Mutations in a minibinder designed against Fusarium cutinase

The target was cutinase from Fusarium: MKPTQFLIALAAIAYAAPVAENTKVDVDDDFPLTELEAYFKHHLNGDDSKGEALHARQFGANTYNQLTDGTPCRPVTMIYARGTTQAGNVGDPAAVGPVFFNNLASRIGLSNLAVQGVSYAANVIGFLQGGDPAGSRTMADLINRAASQCPSTKIVISGYSQGAQLVHNAAGMLSASVTNRVTAAITFGDPKQREAFGTIPSSRTRVICRSGDNICDGGIIITPAHSQYQQDAPAAADWVAAHV

The starting binder was: QDMEEVRRIFAKQFAKNQEEFKEILREHGYDFDDDDDDLDEEELFEKFESMSDEEFEELPDIVFTHNLQ

The two are predicted to dock like this:
Amino acid sequence: MKPTQFLIALAAIAYAAPVAENTKVDVDDDFPLTELEAYFKHHLNGDDSKGEALHARQFGANTYNQLTDGTPCRPVTMIYARGTTQAGNVGDPAAVGPVFFNNLASRIGLSNLAVQGVSYAANVIGFLQGGDPAGSRTMADLINRAASQCPSTKIVISGYSQGAQLVHNAAGMLSASVTNRVTAAITFGDPKQREAFGTIPSSRTRVICRSGDNICDGGIIITPAHSQYQQDAPAAADWVAAHV
Amino acid sequence: QDMEEVRRIFAKQFAKNQEEFKEILREHGYDFDDDDDDLDEEELFEKFESMSDEEFEELPDIVFTHNLQ
């Protein structure tokens, strides 16, 4: 394998550059890809660790617990609640959560962002209740934990659909001192779009509701607009980056 | 967590969108005594109260997830 012919791809892989790389190159050219794959297996399976983490220049899983799993405190901590029926605690990688985190990581640096999902039932009954009550308390507990465990982190709270309901509910459970630690609150497809986020000043809040999203207007029937918030992830990331 | 309150919320939504909800549920094998007349919110609530929690919970689940992709 000739390293000079593929340094750009190797460099992007070597430190998880924020550029979206072609992880699937549609090429039938055998030489460089085969040797490149062997090189990465050898160097990335130096083990122990997460070979996937070295391949990931992004958040590529549906479950993240970087506040609670021993990850050292990072400059920014995202506490995120997924929508009804979404997988893991943040949704699959194509869902608006991970698309948003990856857009944010590209702006502020992947190692500067810790992601903690809110593990909750995410079922339709919870949505009808205005956000799962236990999930809302779990989110508030995670916010409190971020504030105490990571005294210098910038706390961002976020959610999609029912997860947005959890953000509103959790924000209303915070003391004034913890509320002051929330740097930004941002929601997508928000059934509570007209409600405040506890006492977080409106200058630190953002609601993203697409035209035609019936959920944002208090309905329960999903329209196509409710599934299109990935398109708003770049602008959401710009807004958050300007606040952290 | 009051399942009576959840039934009232769903009945209210159902009454506002009755033709669409009935069509969705019919596609999934549910039959609301069909006639031309829509039920009002209280009639719908009483219908949902007559169901067990397990039977009732399927209805909003079907309606909410019908278009989910």

All structures and binding outcomes described here were predicted by computation, and none came from an experiment.

The first variant changed binder glutamine 13 to glycine and asparagine 67 to phenylalanine. Gln13, in helix 1, had hydrogen-bonded to the backbone of target Gly218 and rested against Ile220, while Asn67, in a loop, had bonded to the backbone of target Ile222. These mutations produced a large decline in predicted binding. The binder adopted a different pose, with Gly13 grazing target Asp30 and Pro32, and Phe67 meeting target Phe31. Neither new side chain could supply the original hydrogen bonds, which probably loosened the hold on the target loop.

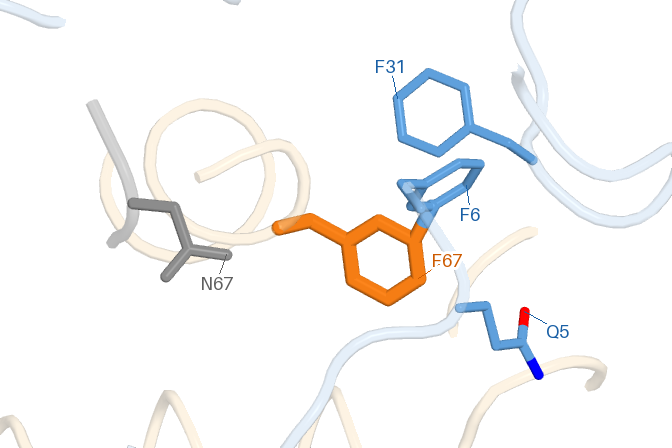
Asparagine 67 to phenylalanine, with the old binder overlaid on the new pose: old side chain gray, new one orange, and target Gln5, Phe6 and Phe31 blue. Dashes in these pictures mark polar contacts in a single prediction; only those that persist from model to model count as bonds in the text.

The starting design remained the template, the best design so far, and received phenylalanine 21 to tryptophan and aspartate 61 to glycine. Phe21, in helix 2, had contacted target Ile220 and Ile221, and Asp61, in helix 4, target Val124. Relative to the template, predicted affinity was greatly lowered. No reliable binding pose emerged. Tryptophan may have been too bulky, or glycine may have destabilized its helix.

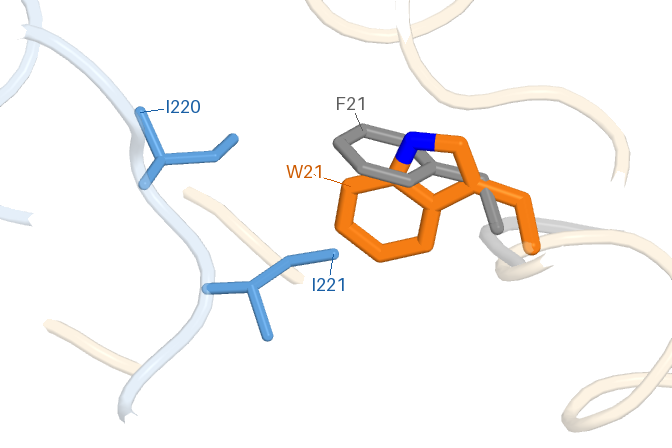
Phenylalanine 21 to tryptophan, overlaid on the template's pose beside target Ile220 and Ile221.

The next variant changed glutamate 5 to alanine and isoleucine 9 to threonine in binder helix 1. Glu5 had made no consistent target contact, whereas Ile9 had leaned on target Leu128. The pair was a winner for predicted binding and became the template. Ala5 also lacked a lasting contact, and Thr9 only brushed target Leu128, so the contacts did not explain the gain.

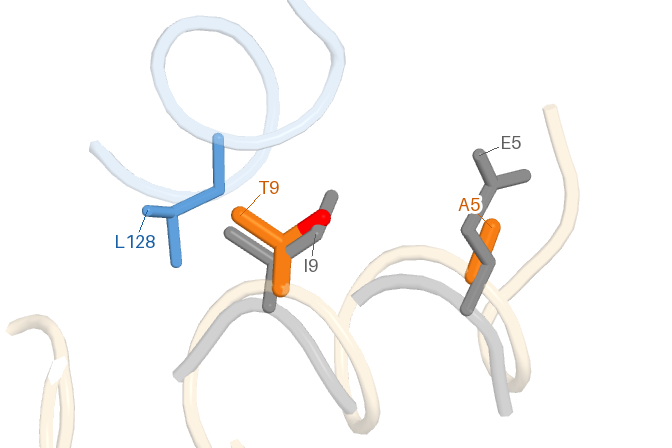
Isoleucine 9 to threonine and glutamate 5 to alanine, with target Leu128.

The same helix then received aspartate 2 to asparagine and valine 6 to alanine. Asp2 had lacked a stable partner, while Val6 had touched target Ile125, Leu128 and Gln129. The result was no appreciable shift in predicted binding, and the template was kept. Ala6 retained target Ile125 and Leu128, Asn2 made a backbone hydrogen bond to target Gln129, and Thr9 settled against target Leu128 and bonded to its backbone. Lost packing between binder Asn67 and target Ile222 may have offset these gains.

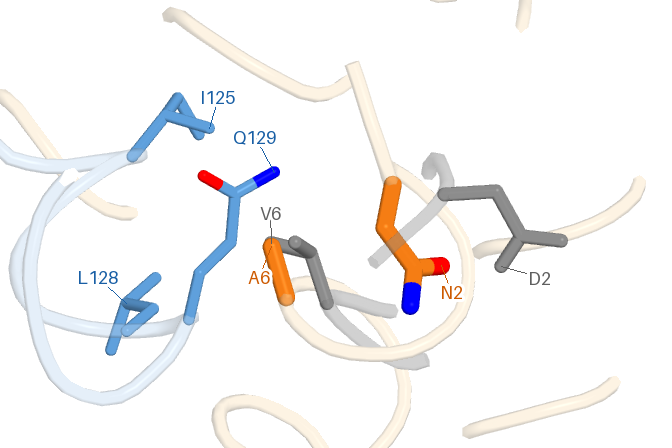
Valine 6 to alanine and aspartate 2 to asparagine, with target Ile125, Leu128 and Gln129.

Valine 6 to alanine was next paired with phenylalanine 21 to isoleucine, shrinking binder side chains that had touched the target helix (Ile125, Leu128, Gln129) and loop (Ile220, Ile221), respectively. Computed affinity was raised, and this variant became the template. Ala6 kept target Ile125 and Leu128, while Ile21 only skimmed the loop isoleucines. Binder Asp2 gained a backbone hydrogen bond to target Gln129, and Thr9 again engaged target Leu128 through packing and a hydrogen bond. Alanine may have let helix 1 sit closer in both variants. Their different outcomes hinted at a contribution from Ile21, although neither mutation was tested alone.

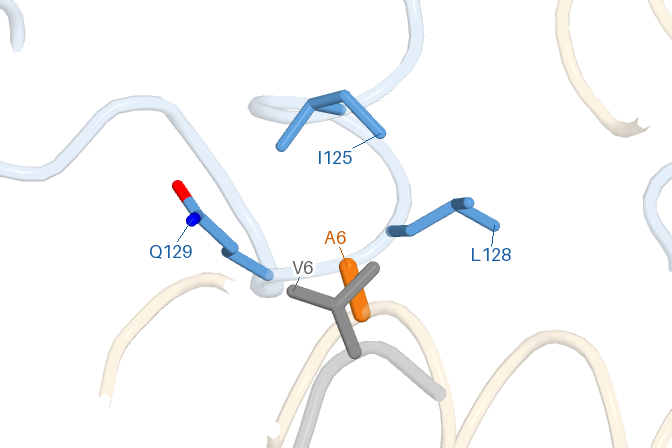
Valine 6 to alanine, with target Ile125, Leu128 and Gln129.

Two binder loop mutations followed, asparagine 17 to threonine and leucine 68 to valine. Asn17 had lain against target Ile221, and Leu68 against target Ile222. The pair was a heavy loser for predicted binding. The binder could not be placed with confidence. Both replacements branched near the backbone and may have distorted the loops or fallen short of the isoleucines.

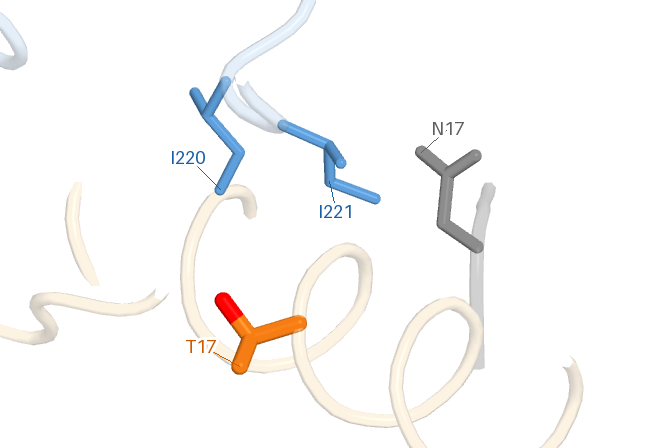
Asparagine 17 to threonine, overlaid on the template's pose beside target Ile220 and Ile221.

Another variant combined lysine 47 to arginine with asparagine 67 to phenylalanine. Binder Lys47, in helix 3, had made no persistent contact, while Asn67 had touched target Ile222 and bonded to its backbone. Introducing them brought a decline in modelled binding. Arg47 found no steady partner, and Phe67 met target Ile221 and Ile222 without the hydrogen bond. Binder Ala6, Glu20 and Val63 lost their respective contacts with target Leu128, Ile221 and Ile220. Added nonpolar surface apparently could not replace a well-placed polar bond.

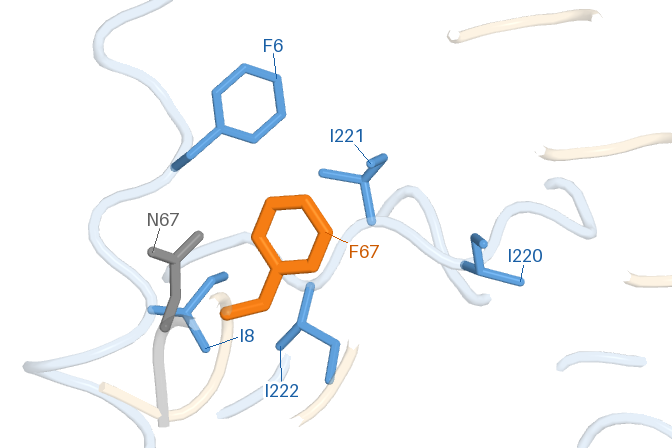
Asparagine 67 to phenylalanine, with the old binder overlaid on the new pose and target Phe6, Ile8, Ile220, Ile221 and Ile222 drawn.

Aspartate 2 to asparagine was then tried with asparagine 17 to alanine. Binder Asp2 had made a backbone hydrogen bond to target Gln129, and Asn17 had contacted target Ile221. Against the template, expected affinity was sharply lowered. No dependable pose was found. Because Asn2 had been tolerated earlier, the likelier cause was removal of Asn17, which may have shaped its loop as well as touching the target.

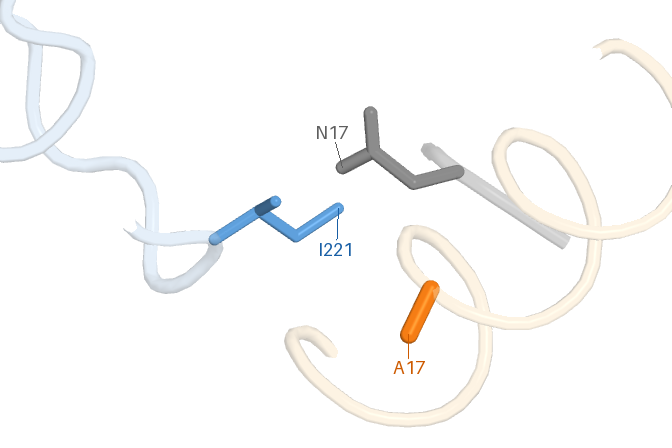
Asparagine 17 to alanine, overlaid on the template's pose beside target Ile221.

The next binder mutations were phenylalanine 10 to tyrosine and asparagine 67 to arginine. Phe10, in helix 1, had pressed on target Ile220, and Asn67 had bonded to the backbone of target Ile222. This variant lost by a wide margin in predicted binding. Its placement was too uncertain to assign contacts. A hydroxyl beside a nonpolar residue, or a long charged side chain replacing a short amide, could each have been responsible.

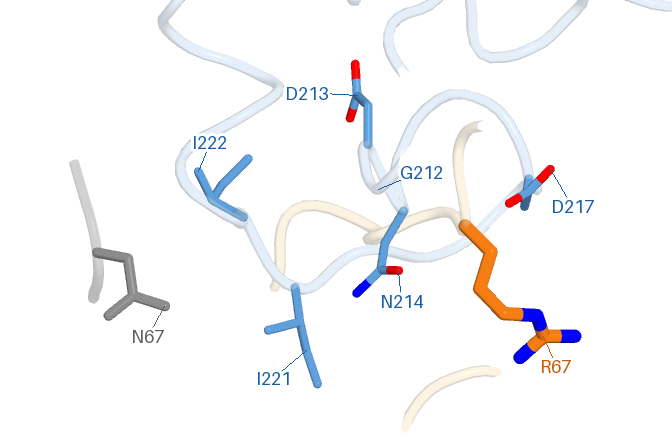
Asparagine 67 to arginine, overlaid on the template's pose with target Gly212, Asp213, Asn214, Asp217, Ile221 and Ile222.

Glutamine 13 to histidine came with proline 60 to leucine. Binder Gln13 had bonded to the backbone of target Gly218 and touched Gly219 and Ile220, while Pro60, in binder helix 4, had met target Leu128. Together they gave a steep decline in computed binding. His13 preserved the glutamine's contacts, and Leu60 reached target Val124, Ile125 and Leu128. However, binder Thr9 lost both interactions with target Leu128, and Asn17 left target Ile221. The larger leucine may have displaced helix 1, though a histidine effect could not be excluded.

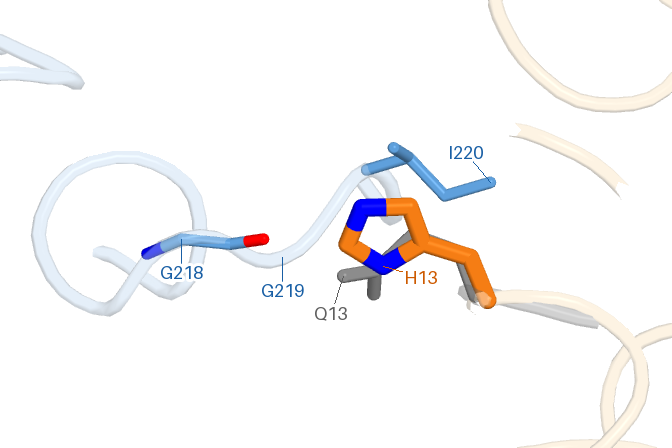
Glutamine 13 to histidine, with target Gly218, Gly219 and Ile220.

Methionine 3 to valine was paired with phenylalanine 64 to threonine. Binder Met3, in helix 1, had touched target Ile125, and Phe64, in helix 4, had spanned target Thr84, Val124, Phe127 and Ile222. Predicted affinity fell far below the template's. Val3 merely grazed target Gln129. Thr64 lost target Thr84 but added hydrogen bonds to the target backbone at Ile220 and Ile222. Binder Val63 gained target Ile221, while binder Gln13, Asn17 and Asn67 each lost some loop packing. The new bonds apparently did not compensate for smaller hydrophobic side chains.

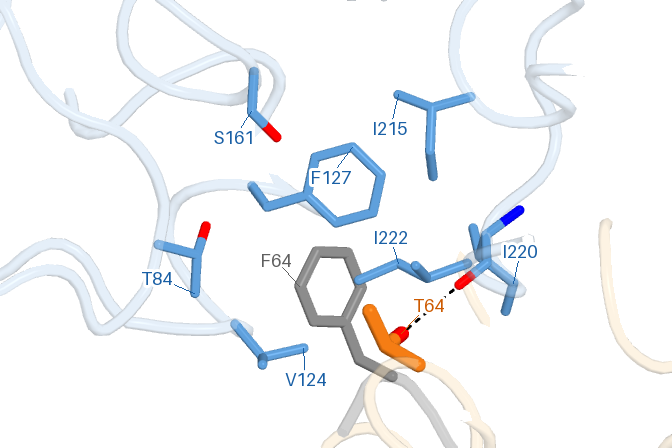
Phenylalanine 64 to threonine, with target Thr84, Val124, Phe127, Ser161, Ile215, Ile220 and Ile222.

The template next received isoleucine 21 to leucine and aspartate 61 to valine. Ile21 had lightly touched target Ile220 and Ile221, and Asp61 had rested on target Val124. The combination was a major loser for modelled binding. It yielded no trustworthy pose. Position 61 may have needed a polar group despite its nonpolar neighbour, but the effect of Leu21 was not separated.

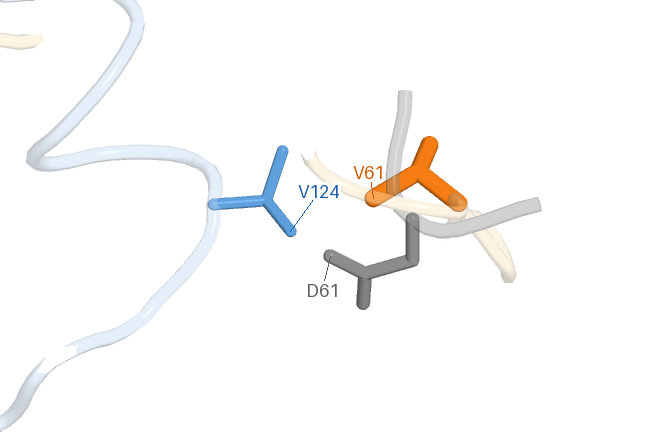
Aspartate 61 to valine, overlaid on the template's pose beside target Val124.

Binder helix 4 then took glutamate 57 to leucine and phenylalanine 64 to tyrosine. Glu57 had contacted target Ile125, and Phe64 had sat among target Thr84, Val124, Phe127 and Ile222. What followed was a decline in predicted binding. Both replacements kept the same partners, so the contacts offered no explanation. Burying the tyrosine hydroxyl without a hydrogen bond was one possible cost.

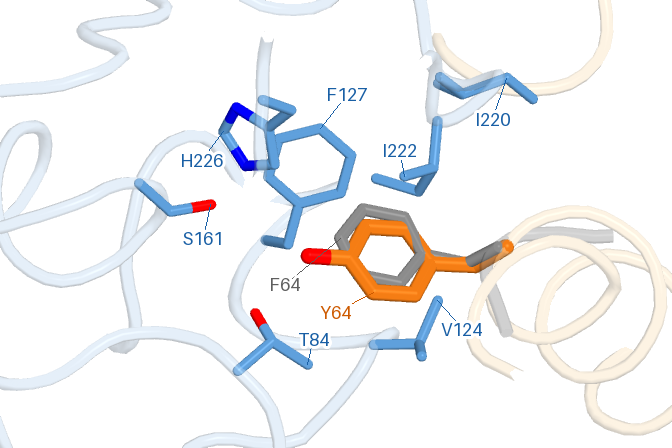
Phenylalanine 64 to tyrosine, with target Thr84, Val124, Phe127, Ser161, Ile220, Ile222 and His226.

Aspartate 2 to asparagine was combined with aspartate 61 to threonine, at binder positions that had engaged target Gln129 and Val124, respectively. Computed affinity was neither clearly raised nor lowered, and the template stayed. Asn2 kept the hydrogen bond, plausibly because it ran through the backbone. Thr61 still touched target Val124, suggesting that this position did not require a negative charge.

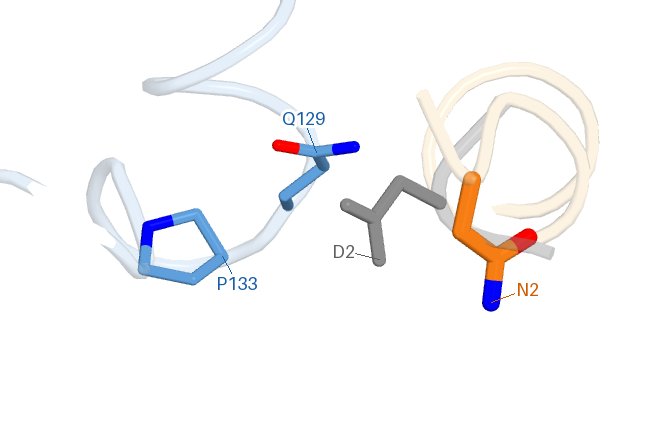
Aspartate 2 to asparagine, with target Gln129 and Pro133.

The same binder residues, partners of target Gln129 and Val124, were also mutated as aspartate 2 to glutamate and aspartate 61 to valine. This pair was a loser for predicted binding, by a large margin. No convincing pose was obtained. Both variants carrying Val61 had fared poorly while the similarly shaped threonine was tolerated, which pointed to a need for polarity there, although Glu2 may have contributed.

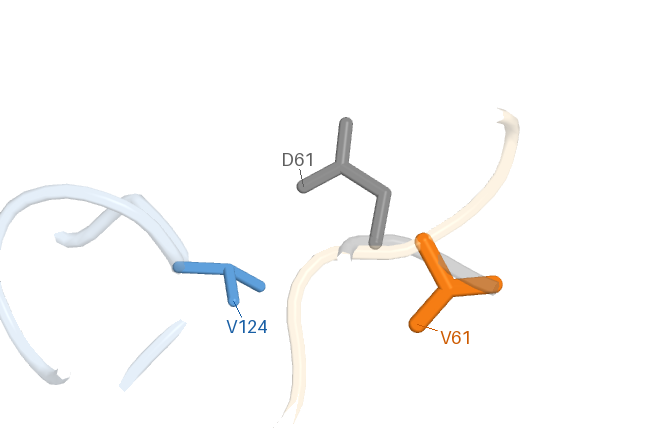
Aspartate 61 to valine, superimposed on the template's pose with target Val124.

The best design carried glutamate 5 to alanine, valine 6 to alanine, isoleucine 9 to threonine and phenylalanine 21 to isoleucine. It had a confidently modelled interface and was predicted to bind far better than the start. Its sequence was: QDMEAARRTFAKQFAKNQEEIKEILREHGYDFDDDDDDLDEEELFEKFESMSDEEFEELPDIVFTHNLQ

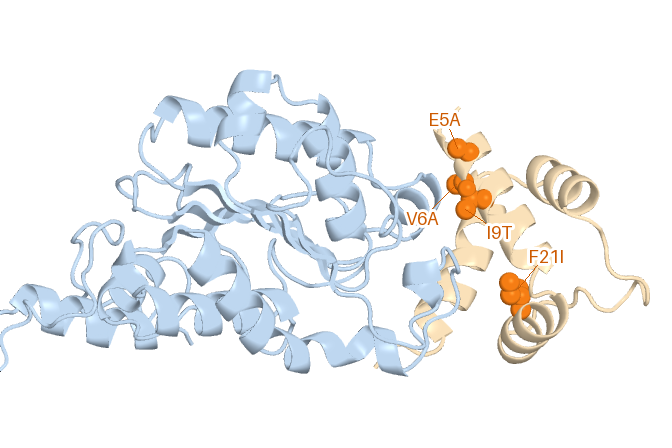
The whole final complex, with the target pale blue, the binder pale orange and side chains differing from the start as orange spheres.

Overall, the predictions favored a binder that covered two largely hydrophobic target segments, the helix from Val124 to Gln129 and the loop from Gly218 to Ile222, while hydrogen-bonding to their backbone. Against the target helix, they favored small binder residues at Ala6 and Thr9, supported by Met3, Phe56, Glu57 and Pro60, with a polar aspartate or threonine at 61 and aspartate or asparagine at 2. Along the target loop, the binder amides Gln13 and Asn67 supplied hydrogen bonds, and Phe10, Asn17, Glu20, Val63 and Leu68 supplied packing, while isoleucine sufficed at 21. The nonpolar ring of binder Phe64 bridged both segments.

Because mutations came in pairs, individual preferences remained inferences. With that caveat, the predictions argued against replacing binder Asn17, putting phenylalanine or arginine at 67, using glycine or valine at 61, and shrinking or hydroxylating Phe64. Extra bulk at 21 or 60 also accompanied large predicted losses, so even this hydrophobic site appeared to favor close fit and preserved polar groups over larger nonpolar side chains.